Scientist: What surface does our 71-residue minibinder cover on its target, a heavy metal-binding domain-containing protein from Micrococcales?

The target sequence is MANEIKIAASTSDPEMIRNLAASESPSVRLAIAENPSTPDDVLVRLARSNDMDVRLAASKRLPADQRGGGNVDWESLPLAERTPKIFMSTTVHNPDVRVRQTVGLVYGSSSKIAWGFNKQSDRLTAAMNAALLDLEQNALARRANAVVGITFAANSSVGSSATLLGSSEGIIVAGTAIILES

The starting binder is STMDMPAKLILYDPKAKKFKTVYLNAHVEFDEDGNIKRIDIKILSADDPEFAKEQMEKIYEMVKVMAKNPV

Predicted complex (target, then binder):
């Protein structure tokens, strides 16, 4: 483990980089994401990691057109595991970030894609993630790179004469889109 | 590491046909890998405290998602 992290941080061997990028250890994957020799195609894969630190480290090294999901295969991940790549917070003030510009209000809503008959906790998590991903897309469309002051509204049922499911997770999220200082 | 995450949640109560607001603080503990180790939720105020208690499992799941998405 510690030896692999040290190797991952320093190796220039592309084959070793690819092998270590597939490690089960987030610490090893993070070391690869920060390694100067890591090729862009490996960074794109790491930007899809289930670990937030790995995603952020890989994404900040990619061209902007690859950060927002250019060639990212969103369908290769379960919706419950898809998470936003930009900074998001429920608070407006965070001492670790500096706001360069306030862009404005943005909204997101849960996906219209049916979840089927997954248990309720999985449906809720998927709806929350779908709403956050929609929020991210709308913020990126306005050239923001973060969203703060986030509030969620949840409706566990949106039944109508048109709905045959009787139960679905309706999530709306709102926040303030901002541009962070570099 | 730990954080305190204040949150406002707006939940629909189908029996009352009303949206009800809950204000809470989530005290979140993370392990060394950044995974959530523990969440302690304190309700600070609520339009309907009994409804909030009934919804605590849903509130907990929503808080888990919110805690995973901050940088």
């Amino acid at each position: 483990m510690a030896n692999e992290i040290k190797i991952a941080a320093s190796t220039s061997d592309p084959e070793m980089i690819r092998n270590l990028a597939a490690s089960e250890s987030p610490s090893v994957r993070l070391a690869i994401a920060e390694n100067p020799s890591t090729p862009d195609d490996v960074l794109v894969r790491l930007a899809r990691s289930n670990d937030m630190d790995v995603r952020l480290a890989a994404s900040k090294r990619l061209p902007a057109d690859q950060r927002g999901g250019g060639n990212v295969d969103w369908e290769s991940l379960p919706l419950a595991e898809r998470t936003p790549k930009i900074f998001m917070s429920t608070t407006v003030h965070n001492p670790d970030v500096r706001v360069r510009q306030t862009v404005g209000l943005v909204y997101g809503s849960s996906s219209k894609i049916a979840w089927g008959f997954n248990k309720q906790s999985d449906r809720l998590t998927a709806a929350m993630n779908a709403a956050l991903l929609d929020l991210e897309q709308n913020a990126l469309a306005r050239r923001a790179n973060a969203v703060v002051g986030i509030t969620f509204a949840a409706n566990s049922s949106v039944g109508s004469s048109a709905t045959l499911l009787g139960s679905s997770e309706g999530i709306i999220v709102a926040g303030t889109a901002i541009i962070l200082e570099s | 590491s730990t954080m305190d995450m204040p949150a406002k949640l707006i939940l629909y109560d189908p029996k009352a046909k009303k949206f009800k607001t809950v204000y809470l603080n989530a005290h979140v503990e993370f392990d060394e890998d950044g995974n959530i180790k523990r969440i302690d939720i304190k309700i600070l105020s609520a339009d309907d405290p009994e409804f909030a208690k009934e919804q605590m499992e849903k509130i907990y799941e929503m808080v888990k998602v919110m805690a995973k998405n901050p940088v």

Colleague: The site takes in one face of a helix and the strands and loops beside it. Every structure and outcome here is computed rather than measured. Each round compares a change with the baseline, the best design so far.

Scientist: How does M62I, in the binder's helix, fare?

Colleague: It ranks lower. Neither the start nor this variant has a reliable placement on the target, so contacts cannot say why. Isoleucine branches close to the backbone and may suit the helix less well than methionine.

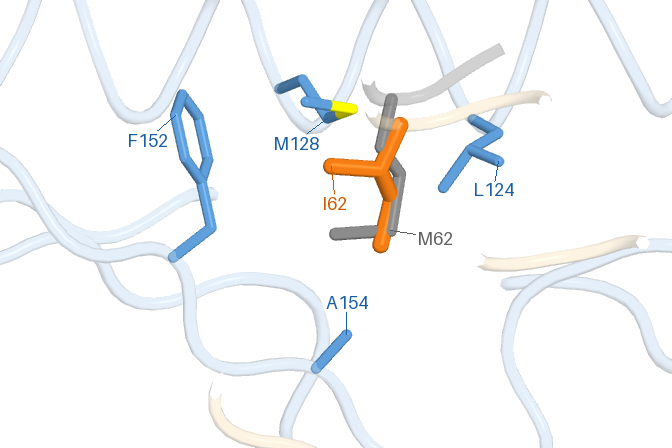
M62I is shown with the old side chain gray, the new one orange, and target Leu124, Met128, Phe152 and Ala154 blue. Only one of the repeated predictions is pictured each time, with dashes for its possible hydrogen bonds; the text counts only contacts that most of the models share.

Scientist: What about L11S, in the binder's first strand?

Colleague: That ranks lower too, and the binding mode remains uncertain. Trading leucine for a small polar residue could loosen the binder's own fold.

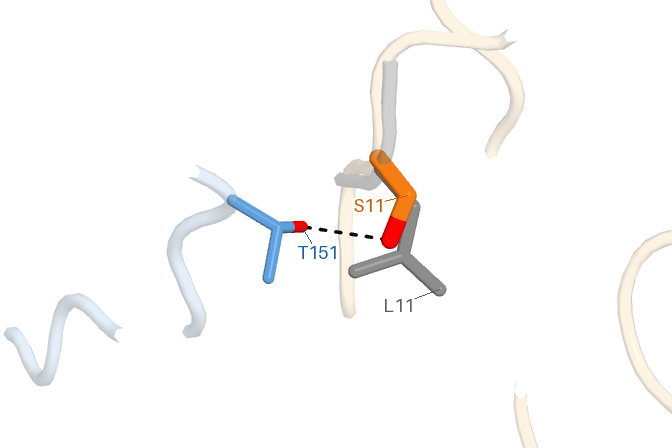
L11S appears with target Thr151, with the old binder laid onto the new pose.

Scientist: Back in the helix, what does M62D do?

Colleague: The design ranks lower, so Met62 stays. There is no dependable interface to inspect, though aspartate adds a charge and is generally poor within a helix.

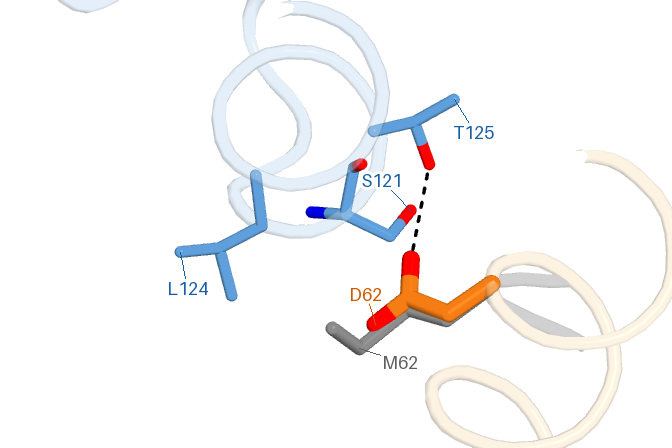
M62D appears with target Ser121, Leu124 and Thr125, with the old binder superimposed on the new pose.

Scientist: And I10E, in the first strand?

Colleague: It ranks below the baseline. An acid replaces a hydrophobic residue well suited to strands, but without a settled pose I cannot tie the result to a contact.

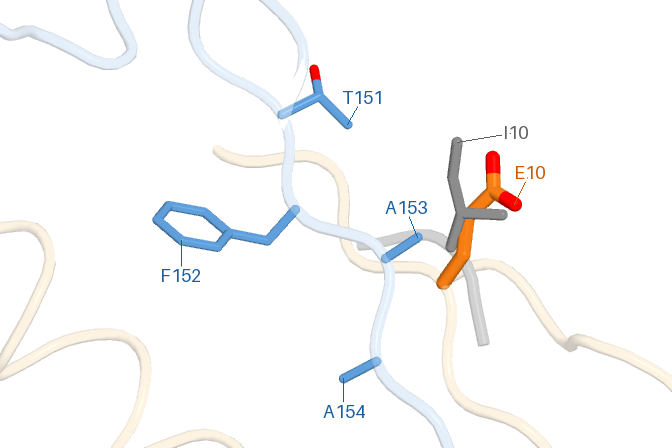
I10E is shown with target Thr151, Phe152, Ala153 and Ala154.

Scientist: How does the opposite charge, I10R, compare?

Colleague: Also lower, with the placement still unresolved. Since both charges lose, I infer that the position prefers isoleucine's nonpolar, branched shape. The start remains the baseline.

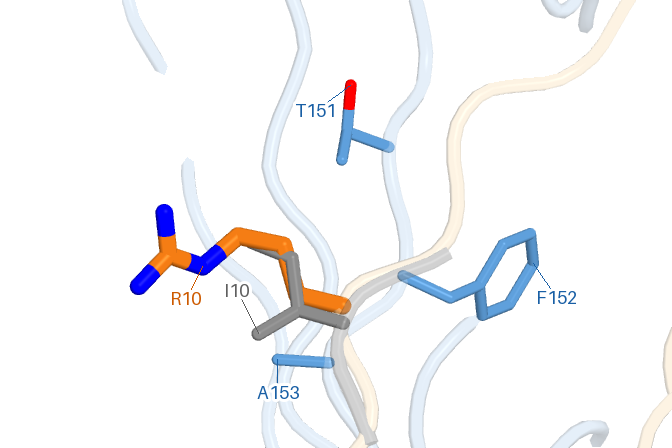
I10R is shown with target Thr151, Phe152 and Ala153.

Scientist: What happens with N69W, near the end of the helix?

Colleague: It ranks higher and becomes the baseline. With Asn69 the binder had no trustworthy pose, and now it has one. Trp69 rests against target Pro84, Met88, Leu132 and Leu133 and hydrogen-bonds to target Asn129. Tryptophan offers a broad nonpolar ring along with a hydrogen-bond donor, so it plausibly anchors the helix on this mostly hydrophobic patch.

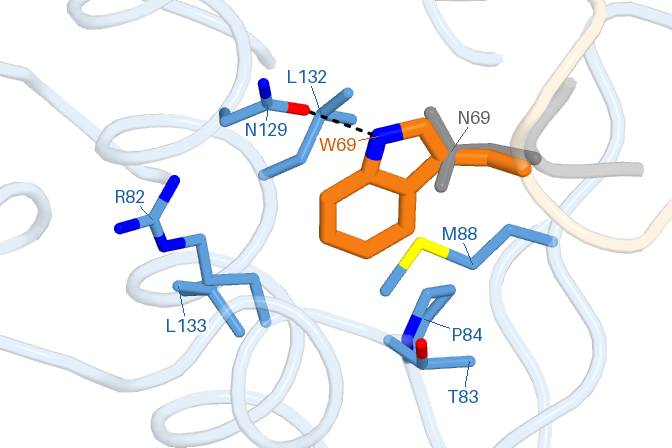
N69W is shown with target residues including Pro84, Met88, Asn129, Leu132 and Leu133.

Scientist: Earlier in that helix, what comes of K58M?

Colleague: The ranking is about level, so Lys58 stays. Lysine already touches target Leu124, and methionine keeps that contact while reaching target Ser156. Binder Tyr12 gains a backbone hydrogen bond with that serine and binder Glu61 meets the leucine, but binder Met66 loses target Met128. The gains and the loss may cancel.

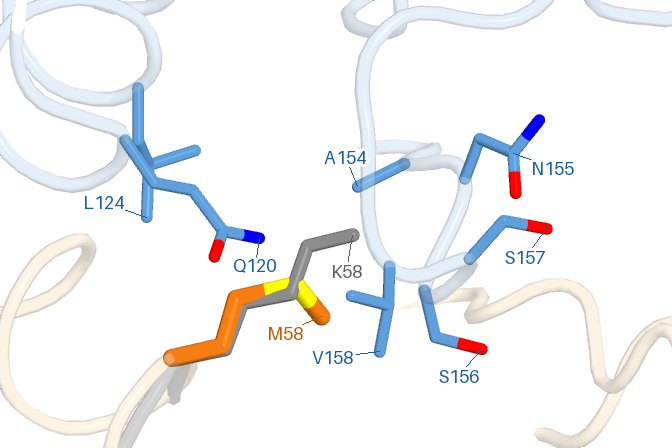
K58M is shown with target residues including Gln120, Leu124 and Ser156.

Scientist: How about M5H, early in the first strand?

Colleague: This one ranks lower. Met5 only grazes target Thr90, yet with histidine the pose becomes uncertain. Such a faint contact does not explain the result.

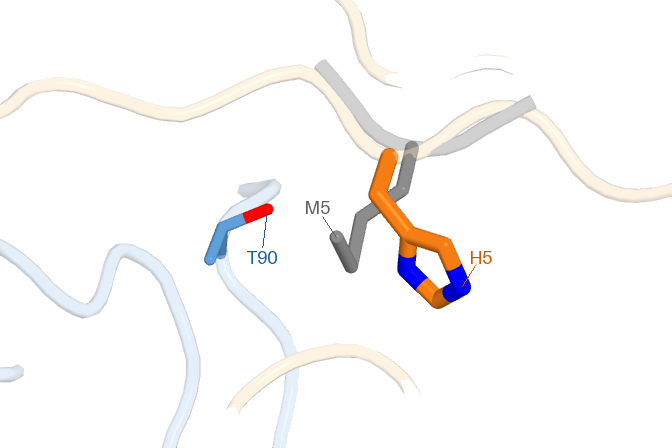
M5H is shown with target Thr90.

Scientist: Further along the strand, what does L9D do?

Colleague: It ranks far lower. Leu9 lies against target Phe152, and with aspartate the binder can no longer be placed reliably. The likely cost is twofold: a hydrophobic contact disappears, and a charge that prefers water would have to sit against an aromatic ring.

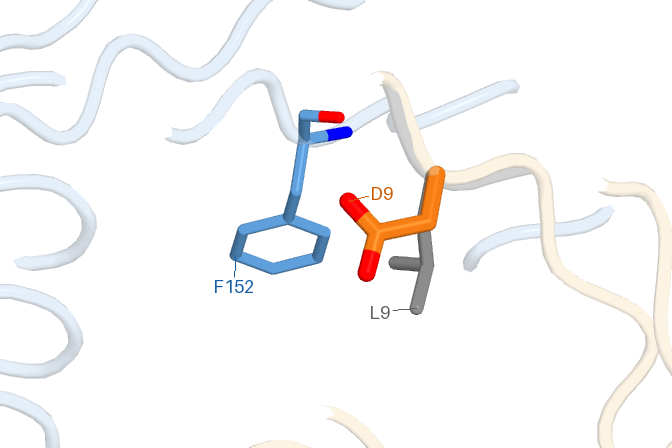
L9D appears with target Phe152, with the variant laid onto the earlier pose.

Scientist: And A7P, in the same strand?

Colleague: Far lower as well. Ala7 makes only a glancing contact with target Thr90, but the proline variant has no clear binding mode. I suspect the backbone: proline lacks an amide hydrogen and restricts the chain's geometry, which could distort the strand.

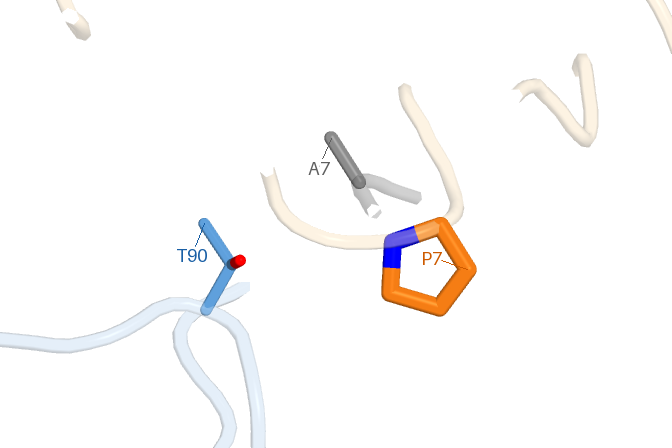
A7P appears with target Thr90, with the variant superimposed on the earlier pose.

Scientist: Where does E61I, in the helix, land?

Colleague: Higher, and it joins Trp69 in the baseline. Glu61 touched target Ser121, while Ile61 touches both that serine and target Leu124. A nonpolar side chain is probably a better neighbor for the leucine than a carboxylate, extending the hydrophobic seam between the helices.

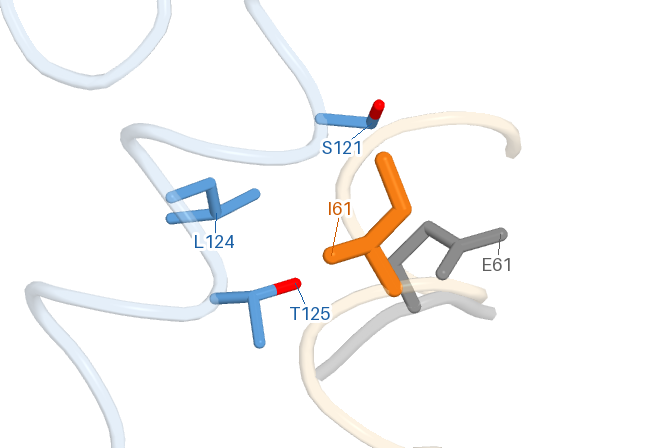
E61I is shown with target Ser121, Leu124 and Thr125.

Scientist: One turn along, what is the effect of V65S?

Colleague: The variant ranks lower. Val65 spans target Thr125 and Met128, whereas serine retains only the methionine. The smaller, polar side chain seems to leave that seam underfilled.

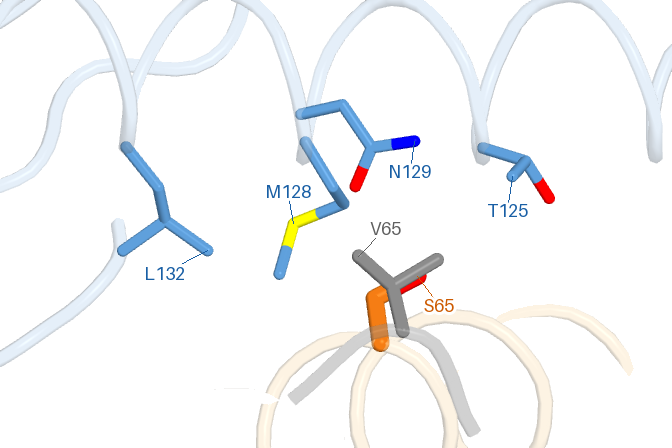
V65S is shown with target Thr125, Met128, Asn129 and Leu132.

Scientist: What does the round with M62L show?

Colleague: It ranks about the same, and Met62 is retained. Leucine keeps methionine's contacts with target Leu124 and Met128 but loses target Ala154. Meanwhile, binder Met5 settles against target Thr90, and binder Met66 against target Met88 and Ser89. The position may want a hydrophobic residue unbranched near the backbone, although isoleucine and aspartate were judged on a different baseline.

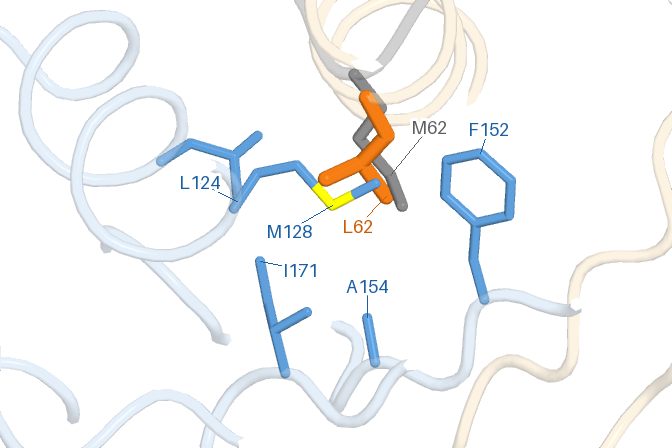
M62L is shown with target Leu124, Met128, Phe152, Ala154 and Ile171.

Scientist: And leucine one turn earlier, K58L?

Colleague: That ranks far lower. Leucine keeps lysine's contact with target Leu124 and adds target Ser156. Binder Tyr12 gains hydrogen bonding to that serine, and binder Trp69 now presses against target Asn129. These contacts do not explain the drop, especially as methionine reached the same partners from position 58 and stayed level. Added contacts need not mean stronger predicted binding.

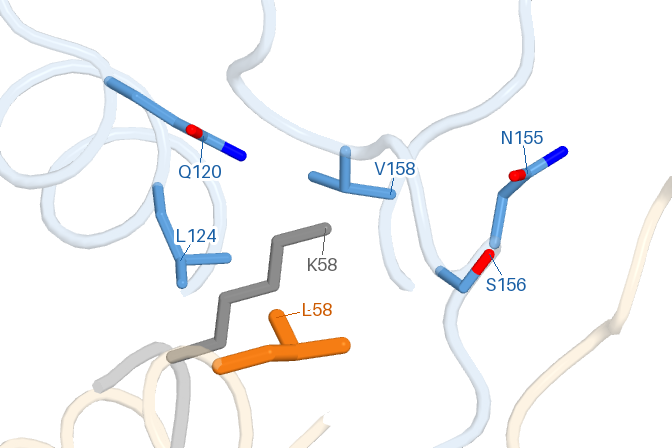
K58L is shown with target Gln120, Leu124, Asn155, Ser156 and Val158.

Scientist: What about P70M, at the helix's tip?

Colleague: It ranks far higher and is carried forward. Pro70 lay against target Thr83 and Pro84. Now the pose shifts, and Met70 nestles among target Met88, Ser89, Thr90, Ile150 and Phe152. Its long, flexible side chain appears to fill a largely hydrophobic recess beside the patch under binder Trp69. Removing proline may also steady the helix, and this round cannot separate those effects.

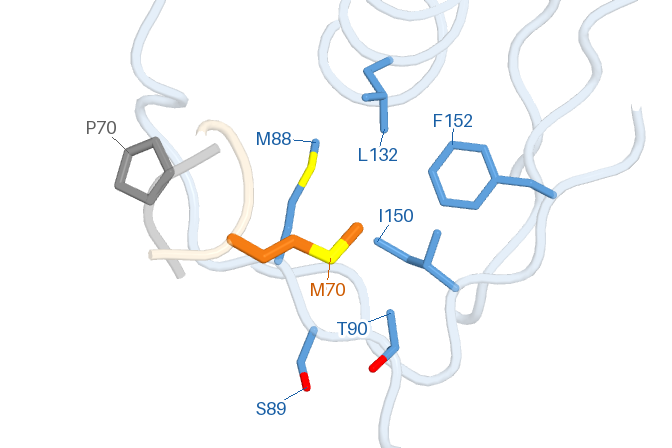
P70M appears with target Met88, Ser89, Thr90, Leu132, Ile150 and Phe152, with the old binder laid onto the new pose.

Scientist: How does V65S fare on this baseline?

Colleague: Again it ranks lower. Serine holds target Met128 but gives up valine's contact with target Thr125. Binder Met66 also loses target Met128, and binder Met70 loses target Met88 and Ile150. In exchange, binder Lys64 and Lys68 form salt bridges with target Glu75, and binder Met5 meets target Thr90. Those gains apparently cannot repay the lost packing.

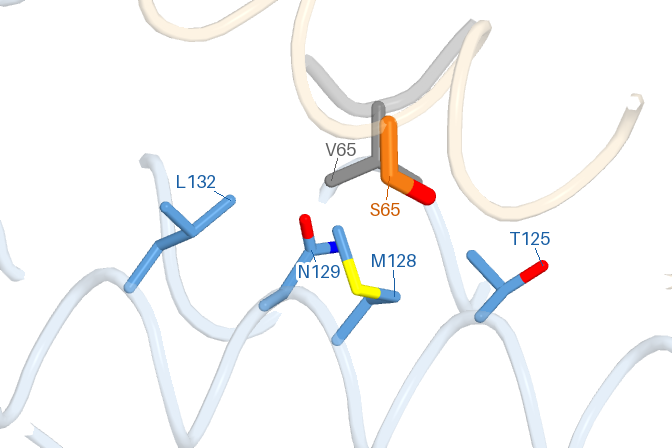
V65S is shown in the Met70 design with target Thr125, Met128, Asn129 and Leu132.

Scientist: Which design is best overall?

Colleague: The one carrying N69W, E61I and P70M, which ranks far higher than the start and has a confidently predicted interface.

Its sequence is STMDMPAKLILYDPKAKKFKTVYLNAHVEFDEDGNIKRIDIKILSADDPEFAKEQMEKIYIMVKVMAKWMV

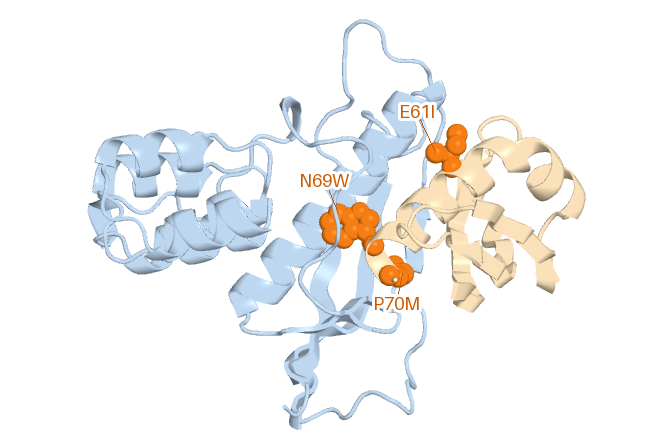
The whole final complex is shown with the target pale blue, the binder pale orange, and side chains that differ from the start as orange spheres.

Scientist: So what does this target want from a binder?

Colleague: The predictions favor a strand and a helix working together. Binder Lys8, Ile10 and Tyr12 pair backbone to backbone with the target strand at Phe152 and Ala154. On either side, binder Pro6 hydrogen-bonds to target Thr90 and binder Pro14 touches target Ser157. Hydrophobic side chains are favored at binder Leu9, against target Phe152, and at binder Ile10, against target Thr151 and Ala153.

On the binder's helix, they favor a continuous nonpolar face, with Ile61, Met62, Val65 and Met66 covering the region around target Leu124 and Met128. Leucine is tolerated at position 62. At the helix's end, they favor a large aromatic at 69, over target Met88, Leu132 and Leu133, and a long, flexible hydrophobic residue at 70, reaching target Ile150 and Phe152.

They disfavor charges at binder position 10, aspartate at 9 or 62, proline at 7, and serine at 11 or 65. Histidine at 5, isoleucine at 62 and leucine at 58 also rank lower, for less clear reasons. Hydrophobicity alone is not enough: the predictions favor it where the side chain's shape suits the site.